The target was a protein from Armatimonadota containing DUF669, a domain of unknown function.

Target sequence: MAQLPTLKVSQGNYEPLPTDVYSATLTSLEVVSNPYEDGGQQLQWTFTVHGGQYDGRTLRCYTSLSTSPKSKLVGYATVLLGKALQPNDELNLADLIGKPCRLVVKQEPKRDGSGHYNRIESLLPPQATPTQPTAGDPFAQ

The starting design was a helical minibinder of 87 residues: NEEELDEIYEELLEILQELLEERKKNEDDEELSEILKDFFDFMKDFNKVKKELGGDDDDFSEEEYELFFEVKEEIRKEERRHHHHHQ

The site on the target consisted mostly of strands and loops. It offered the rings of P35, Y36 and Y62, a serine-rich loop from S64 to S71, and charged side chains including D38, R111, D112 and R119.

Every effect on binding described here came from computation rather than experiment, as did every structure. Each mutant was compared with the parent sequence, meaning the best design up to that point.

## Mutant 1: F69K

F69, on the binder's third helix, only grazed target P35. Replacing it with lysine had a neutral predicted effect, and the parent sequence was kept. The lysine also just brushed P35, suggesting that the aromatic ring had contributed little to the interface.

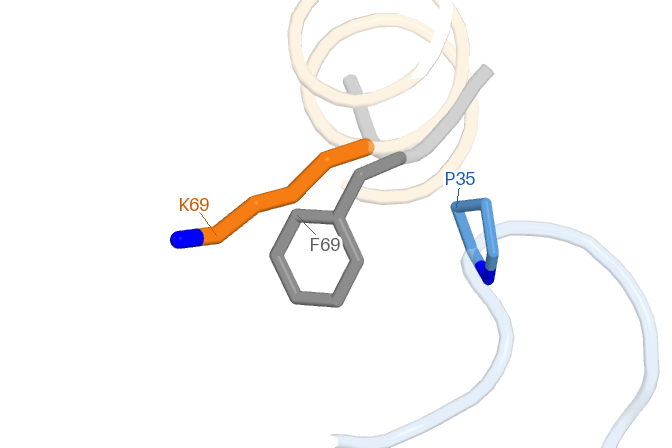
F69K beside target P35, with the old side chain in gray, the new one in orange and the target in blue. Dashes in these pictures mark polar contacts in a single prediction; only those that persist from model to model count as bonds in the text.

## Mutant 2: E21K

This substitution reversed the charge of E21, a first-helix residue in marginal contact with target D112. Predicted binding stayed about level, so the change was not adopted. K21 found no steady partner, probably because it lay at the rim of the site.

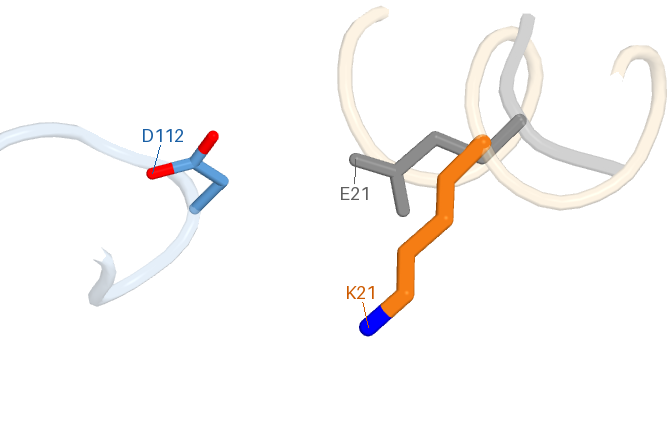
E21K shown with target D112.

## Mutant 3: K72N

The binder's K72, on the third helix, hydrogen-bonded to the backbone of target N34 and formed a salt bridge with target D38. Asparagine here was predicted to diminish binding, and lysine stayed. N72 made neither interaction and merely skimmed target P35. It had no charge to offer and was probably too short to reach the same partners.

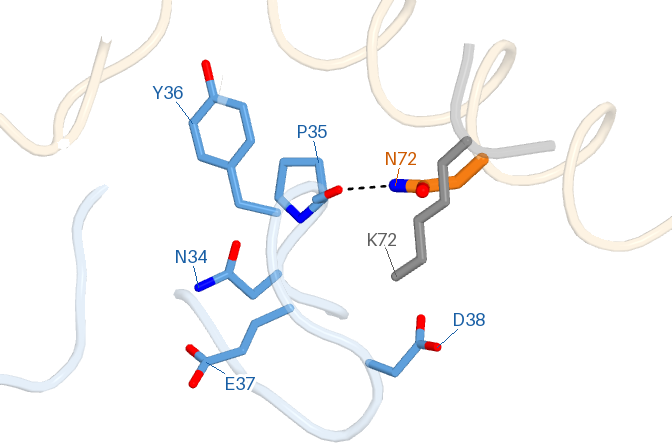
K72N alongside the target loop from N34 to D38.

## Mutant 4: N47L

N47, on the second helix, rested against target Y36. With leucine in its place, the predicted effect was positive, and this mutant became the parent sequence.

L47 packed against the same tyrosine, while binder D58 also came into contact with it and binder D57 gained a hydrogen bond to target S66. Leucine likely suited the aromatic ring better than a polar amide, which must give up favorable interactions with water when buried.

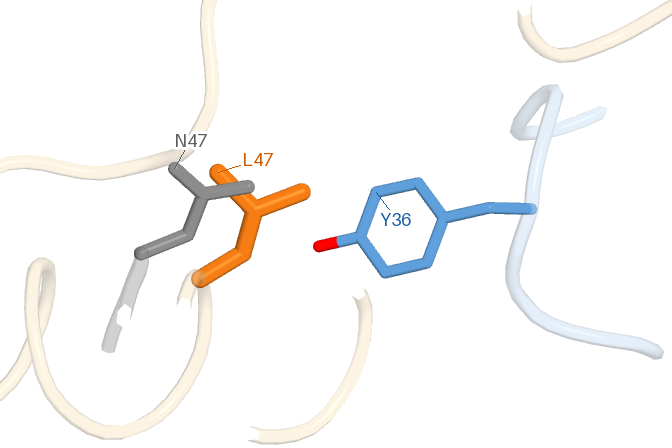
N47L next to target Y36.

## Mutant 5: D58Q

D58 sat in the loop between the binder's second and third helices. It touched and hydrogen-bonded to target Y36, and its backbone paired with that of target S64. Glutamine was predicted to boost binding and was carried forward, making the parent sequence N47L+D58Q.

Q58 traded those contacts for a backbone hydrogen bond to target Q42. Binder D56 gained hydrogen bonds to target S66 and S68, while binder D57 lost its bonds to that serine-rich loop. The benefit may have come from the binder's loop settling differently, since the new side chain had no clear partner of its own.

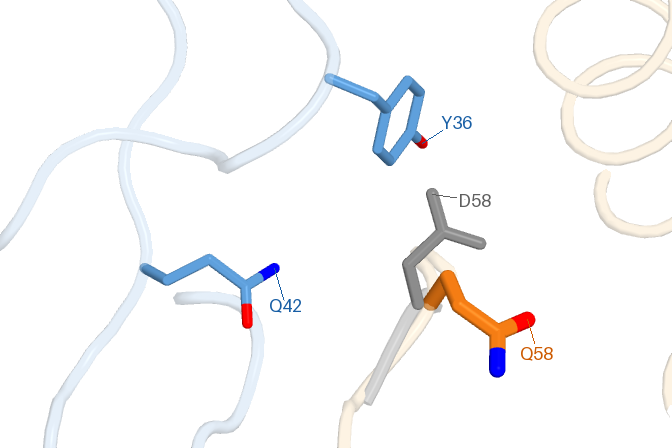
D58Q with target Y36 and Q42.

## Mutant 6: L47V

Next, the leucine lying against target Y36 was shortened to valine. The predicted effect was strongly negative, and L47 was retained. Valine still touched Y36, but contacts disappeared elsewhere, including those of binder D56 with target S66 and binder D59 with target T63. Being hydrophobic was apparently not enough. Valine branches close to the backbone, so it reaches less far and is less comfortable in a helix.

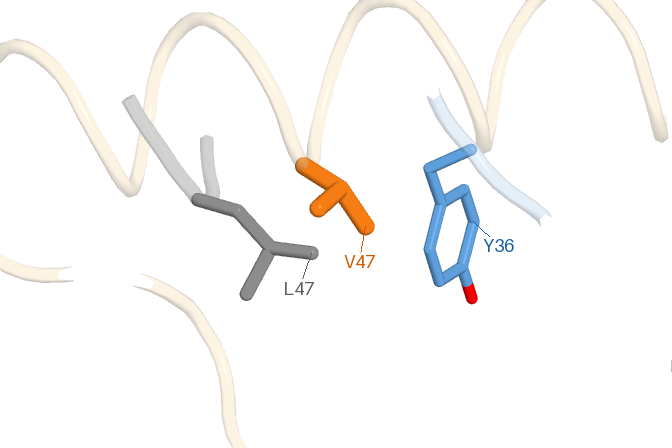
L47V beside target Y36.

## Mutant 7: K72R

In the parent sequence, binder K72 leaned on target Y36 as well as engaging target N34 and D38. Arginine made no appreciable difference to predicted binding and was not taken up. It preserved the hydrogen bond and salt bridge, though not the Y36 contact. Unlike asparagine, either long, positively charged side chain seemed able to serve here.

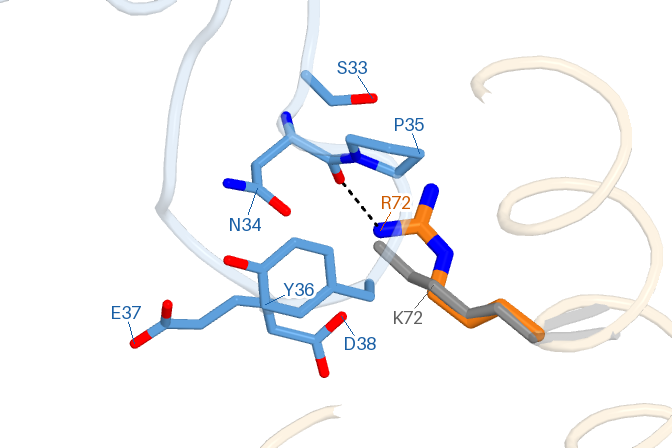
K72R alongside target residues S33 to D38.

## Mutant 8: F60M

From the binder's loop, F60 nestled among target P35, Y36 and Q42, and its backbone hydrogen-bonded to that of target Y62. A switch to methionine was predicted to diminish binding and was dropped.

M60 kept the backbone bond and touched P35, Y36 and Y62, but no longer Q42. Binder D56 also lost its hydrogen bonds to the target serines. A flexible chain may have anchored the loop less well than a flat, rigid ring.

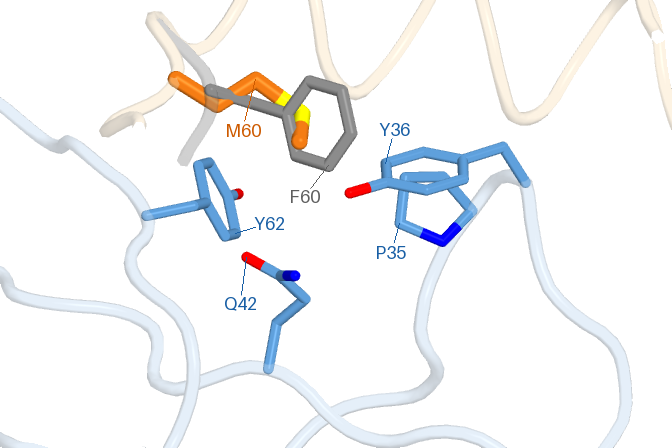
F60M among target P35, Y36, Q42 and Y62.

## Mutant 9: F60W

The same phenylalanine, set against target P35, Y36 and Q42, was then enlarged to tryptophan. The predicted effect was negative, so F60 remained. Tryptophan reproduced the old contacts, but its binder neighbors suffered: Q58 lost its bond to target Q42, and D59 parted from target T63 and S64. The bigger ring probably fitted only by displacing the surrounding loop.

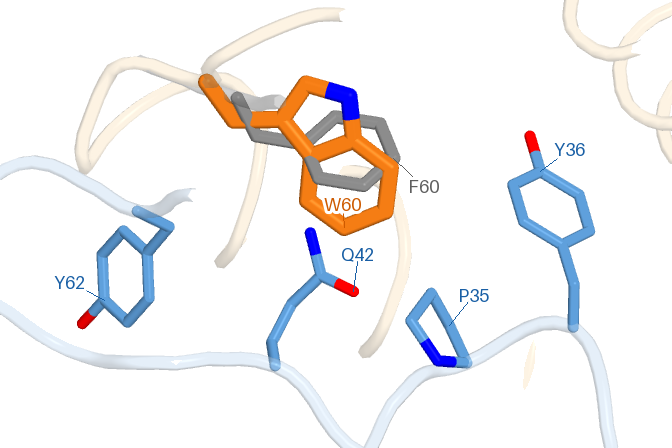
F60W among target P35, Y36, Q42 and Y62.

## Mutant 10: Q58R

Arginine replaced Q58, whose backbone hydrogen-bonded to target Q42. This mutant was predicted to diminish binding sharply and was set aside. R58 lost that bond and lay close to target R119, bringing like charges together. Repulsion plausibly disturbed the loop, where binder D56 and D59 also lost hydrogen bonds to the target.

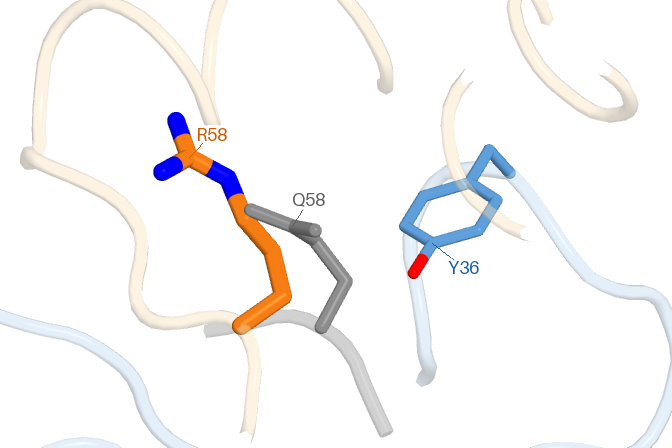
Q58R shown with target Y36.

## Mutant 11: E21K

E21K was tried again in the current parent sequence, where E21 touched the similarly charged target D112. The predicted effect was neutral, and glutamate stayed. Lysine again made no lasting contact with the target. The apparent charge conflict may have cost little, and reversing the charge produced no salt bridge.

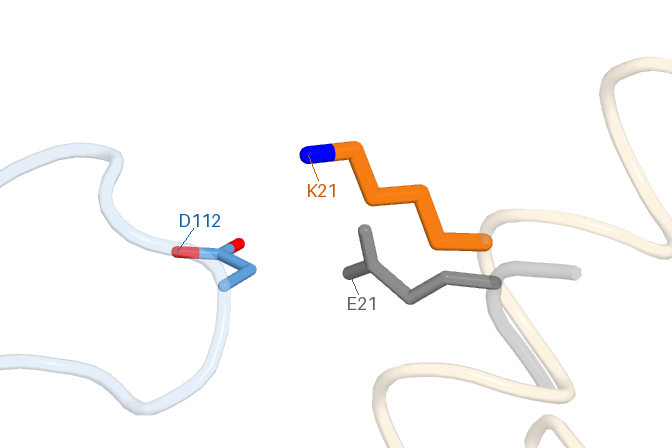
E21K in the N47L+D58Q background, with target D112.

## Mutant 12: E64L

E64, early in the third helix, formed a salt bridge with target R119. Leucine had a large negative predicted effect and was discarded. L64 had no stable contact with the target, and several contacts in the preceding loop were lost. Binder D59 picked up a salt bridge to R119, but that apparently could not replace an acid at position 64.

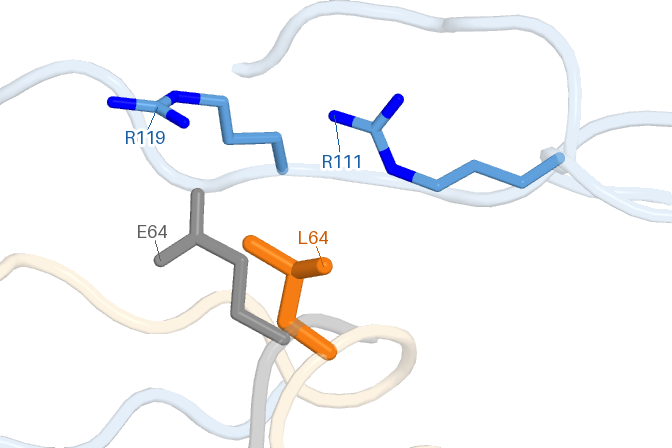
E64L with target R111 and R119.

## Mutant 13: Q58H

Q58, with its backbone bond to target Q42, was changed to histidine. The substitution was predicted to diminish binding considerably, leaving the parent sequence as it was.

H58 kept the Q42 bond, so its own contacts did not explain the result. However, binder F60 lost its backbone pairing with target Y62, and binder E64 lost its salt bridge to target R119. The ring may have pushed neighboring residues out of position.

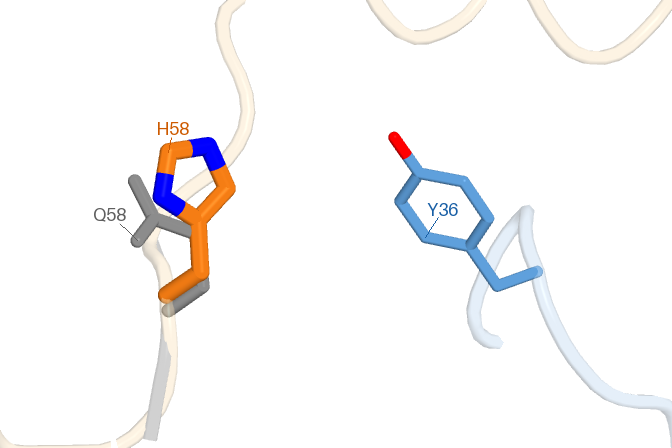
Q58H shown with target Y36.

## Mutant 14: R76K

Farther along the third helix, R76 made a salt bridge with target D38. Lysine left predicted binding essentially unchanged and was not carried forward. It formed the same bridge, suggesting that arginine's particular shape was not needed.

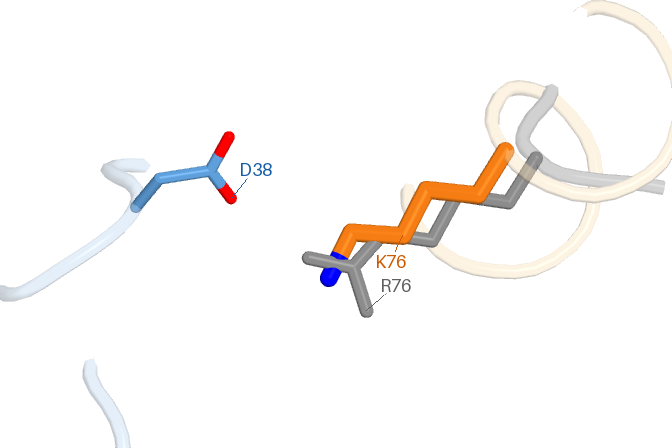
R76K next to target D38.

## Mutant 15: L13Y

L13, on the first helix, lay against target R111. For tyrosine, the predicted effect was markedly negative, and leucine was kept. Y13 made no consistent contact with the target. Binder E10 also lost its salt bridge to R111, and binder Q17 its contact with target D112. The bulkier side chain likely upset the fit of this helix against the target loop.

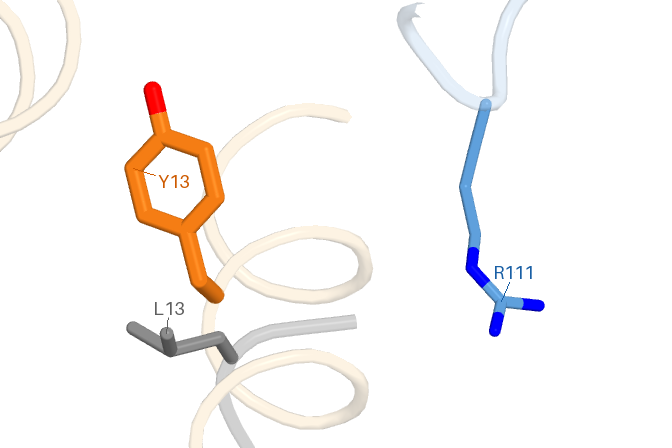
L13Y beside target R111.

## Mutant 16: F68A

F68, on the third helix, packed against target P35 and Y36. Trimming it to alanine was predicted to boost binding, and the substitution joined the parent sequence.

A68 still touched both residues, and binder M43 now reached Y36. The gain came despite some losses, including the salt bridge from binder K72 to target D38. Removing the ring may have relieved crowding and let the target tyrosine settle against the second helix.

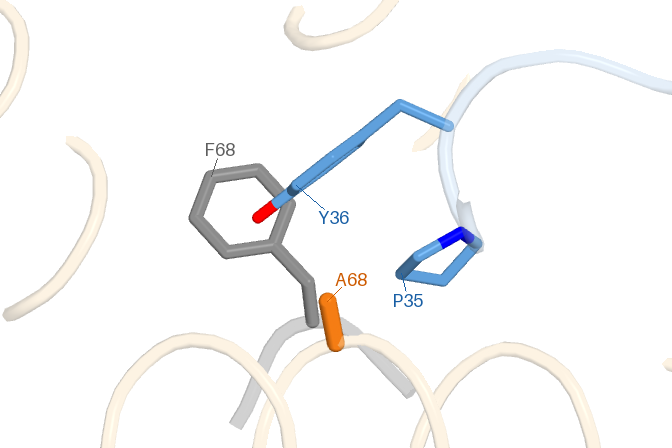
F68A with target P35 and Y36.

## Mutant 17: M43A

M43, newly in contact with target Y36, was cut back to alanine. The predicted effect was negative, so methionine stayed. A43 scarcely reached the tyrosine, and a new hydrogen bond to it from binder Y9 did not make up the difference. This suggested that methionine's length supplied useful packing.

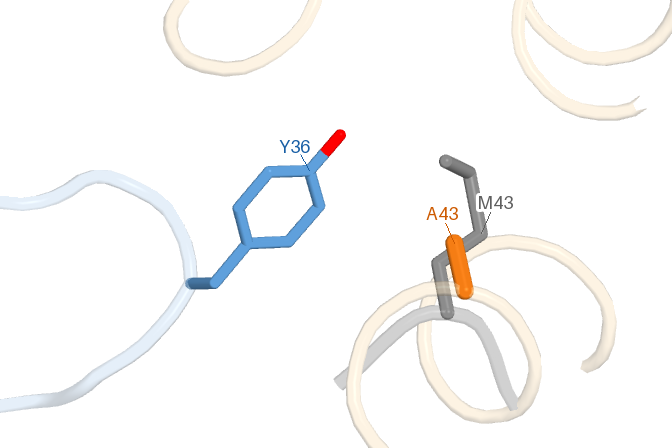
M43A next to target Y36.

## The resulting design

The best design overall was N47L+D58Q+F68A. Together, these substitutions were predicted to boost binding greatly over the starting design, and the interface was modelled with confidence.

Final sequence: NEEELDEIYEELLEILQELLEERKKNEDDEELSEILKDFFDFMKDFLKVKKELGGDDQDFSEEEYELAFEVKEEIRKEERRHHHHHQ

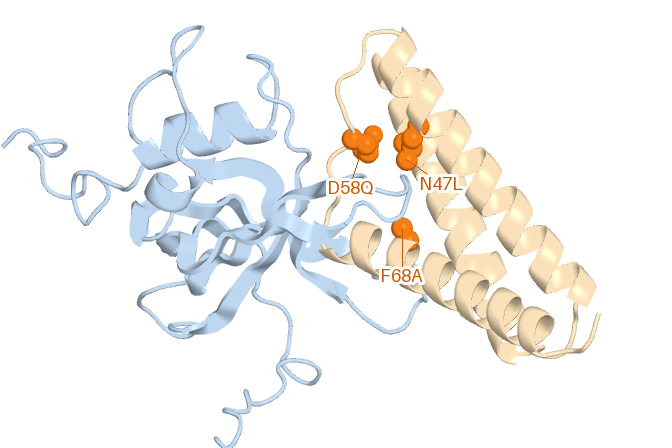
The final complex, with the target in pale blue, the binder in pale orange and the side chains from N47L+D58Q+F68A as orange spheres.

## What this target wants from a binder

The predictions favored well-fitted hydrophobic packing around target P35 and Y36. On the binder, that meant leucine at 47, methionine at 43, phenylalanine at 60 and a small alanine at 68. Binder F40 and Y65 also lined this patch but were never varied.

Near target R111 and R119, the predictions favored an acid at binder position 64 and leucine at 13, with binder E10, E14 and E63 supplying further salt bridges. In the binder's loop, glutamine did best of the residues tried at 58. Lysine or arginine served at binder positions 72 and 76, although the final design did without their salt bridges to target D38. The substitutions at binder positions 21 and 69 made little difference.

The choices to avoid, by these predictions, were shortening the binder's side chains at 43, 47 or 72, adding bulk at 13, replacing F60 with methionine or tryptophan, removing the acid at 64, and placing arginine or histidine at 58.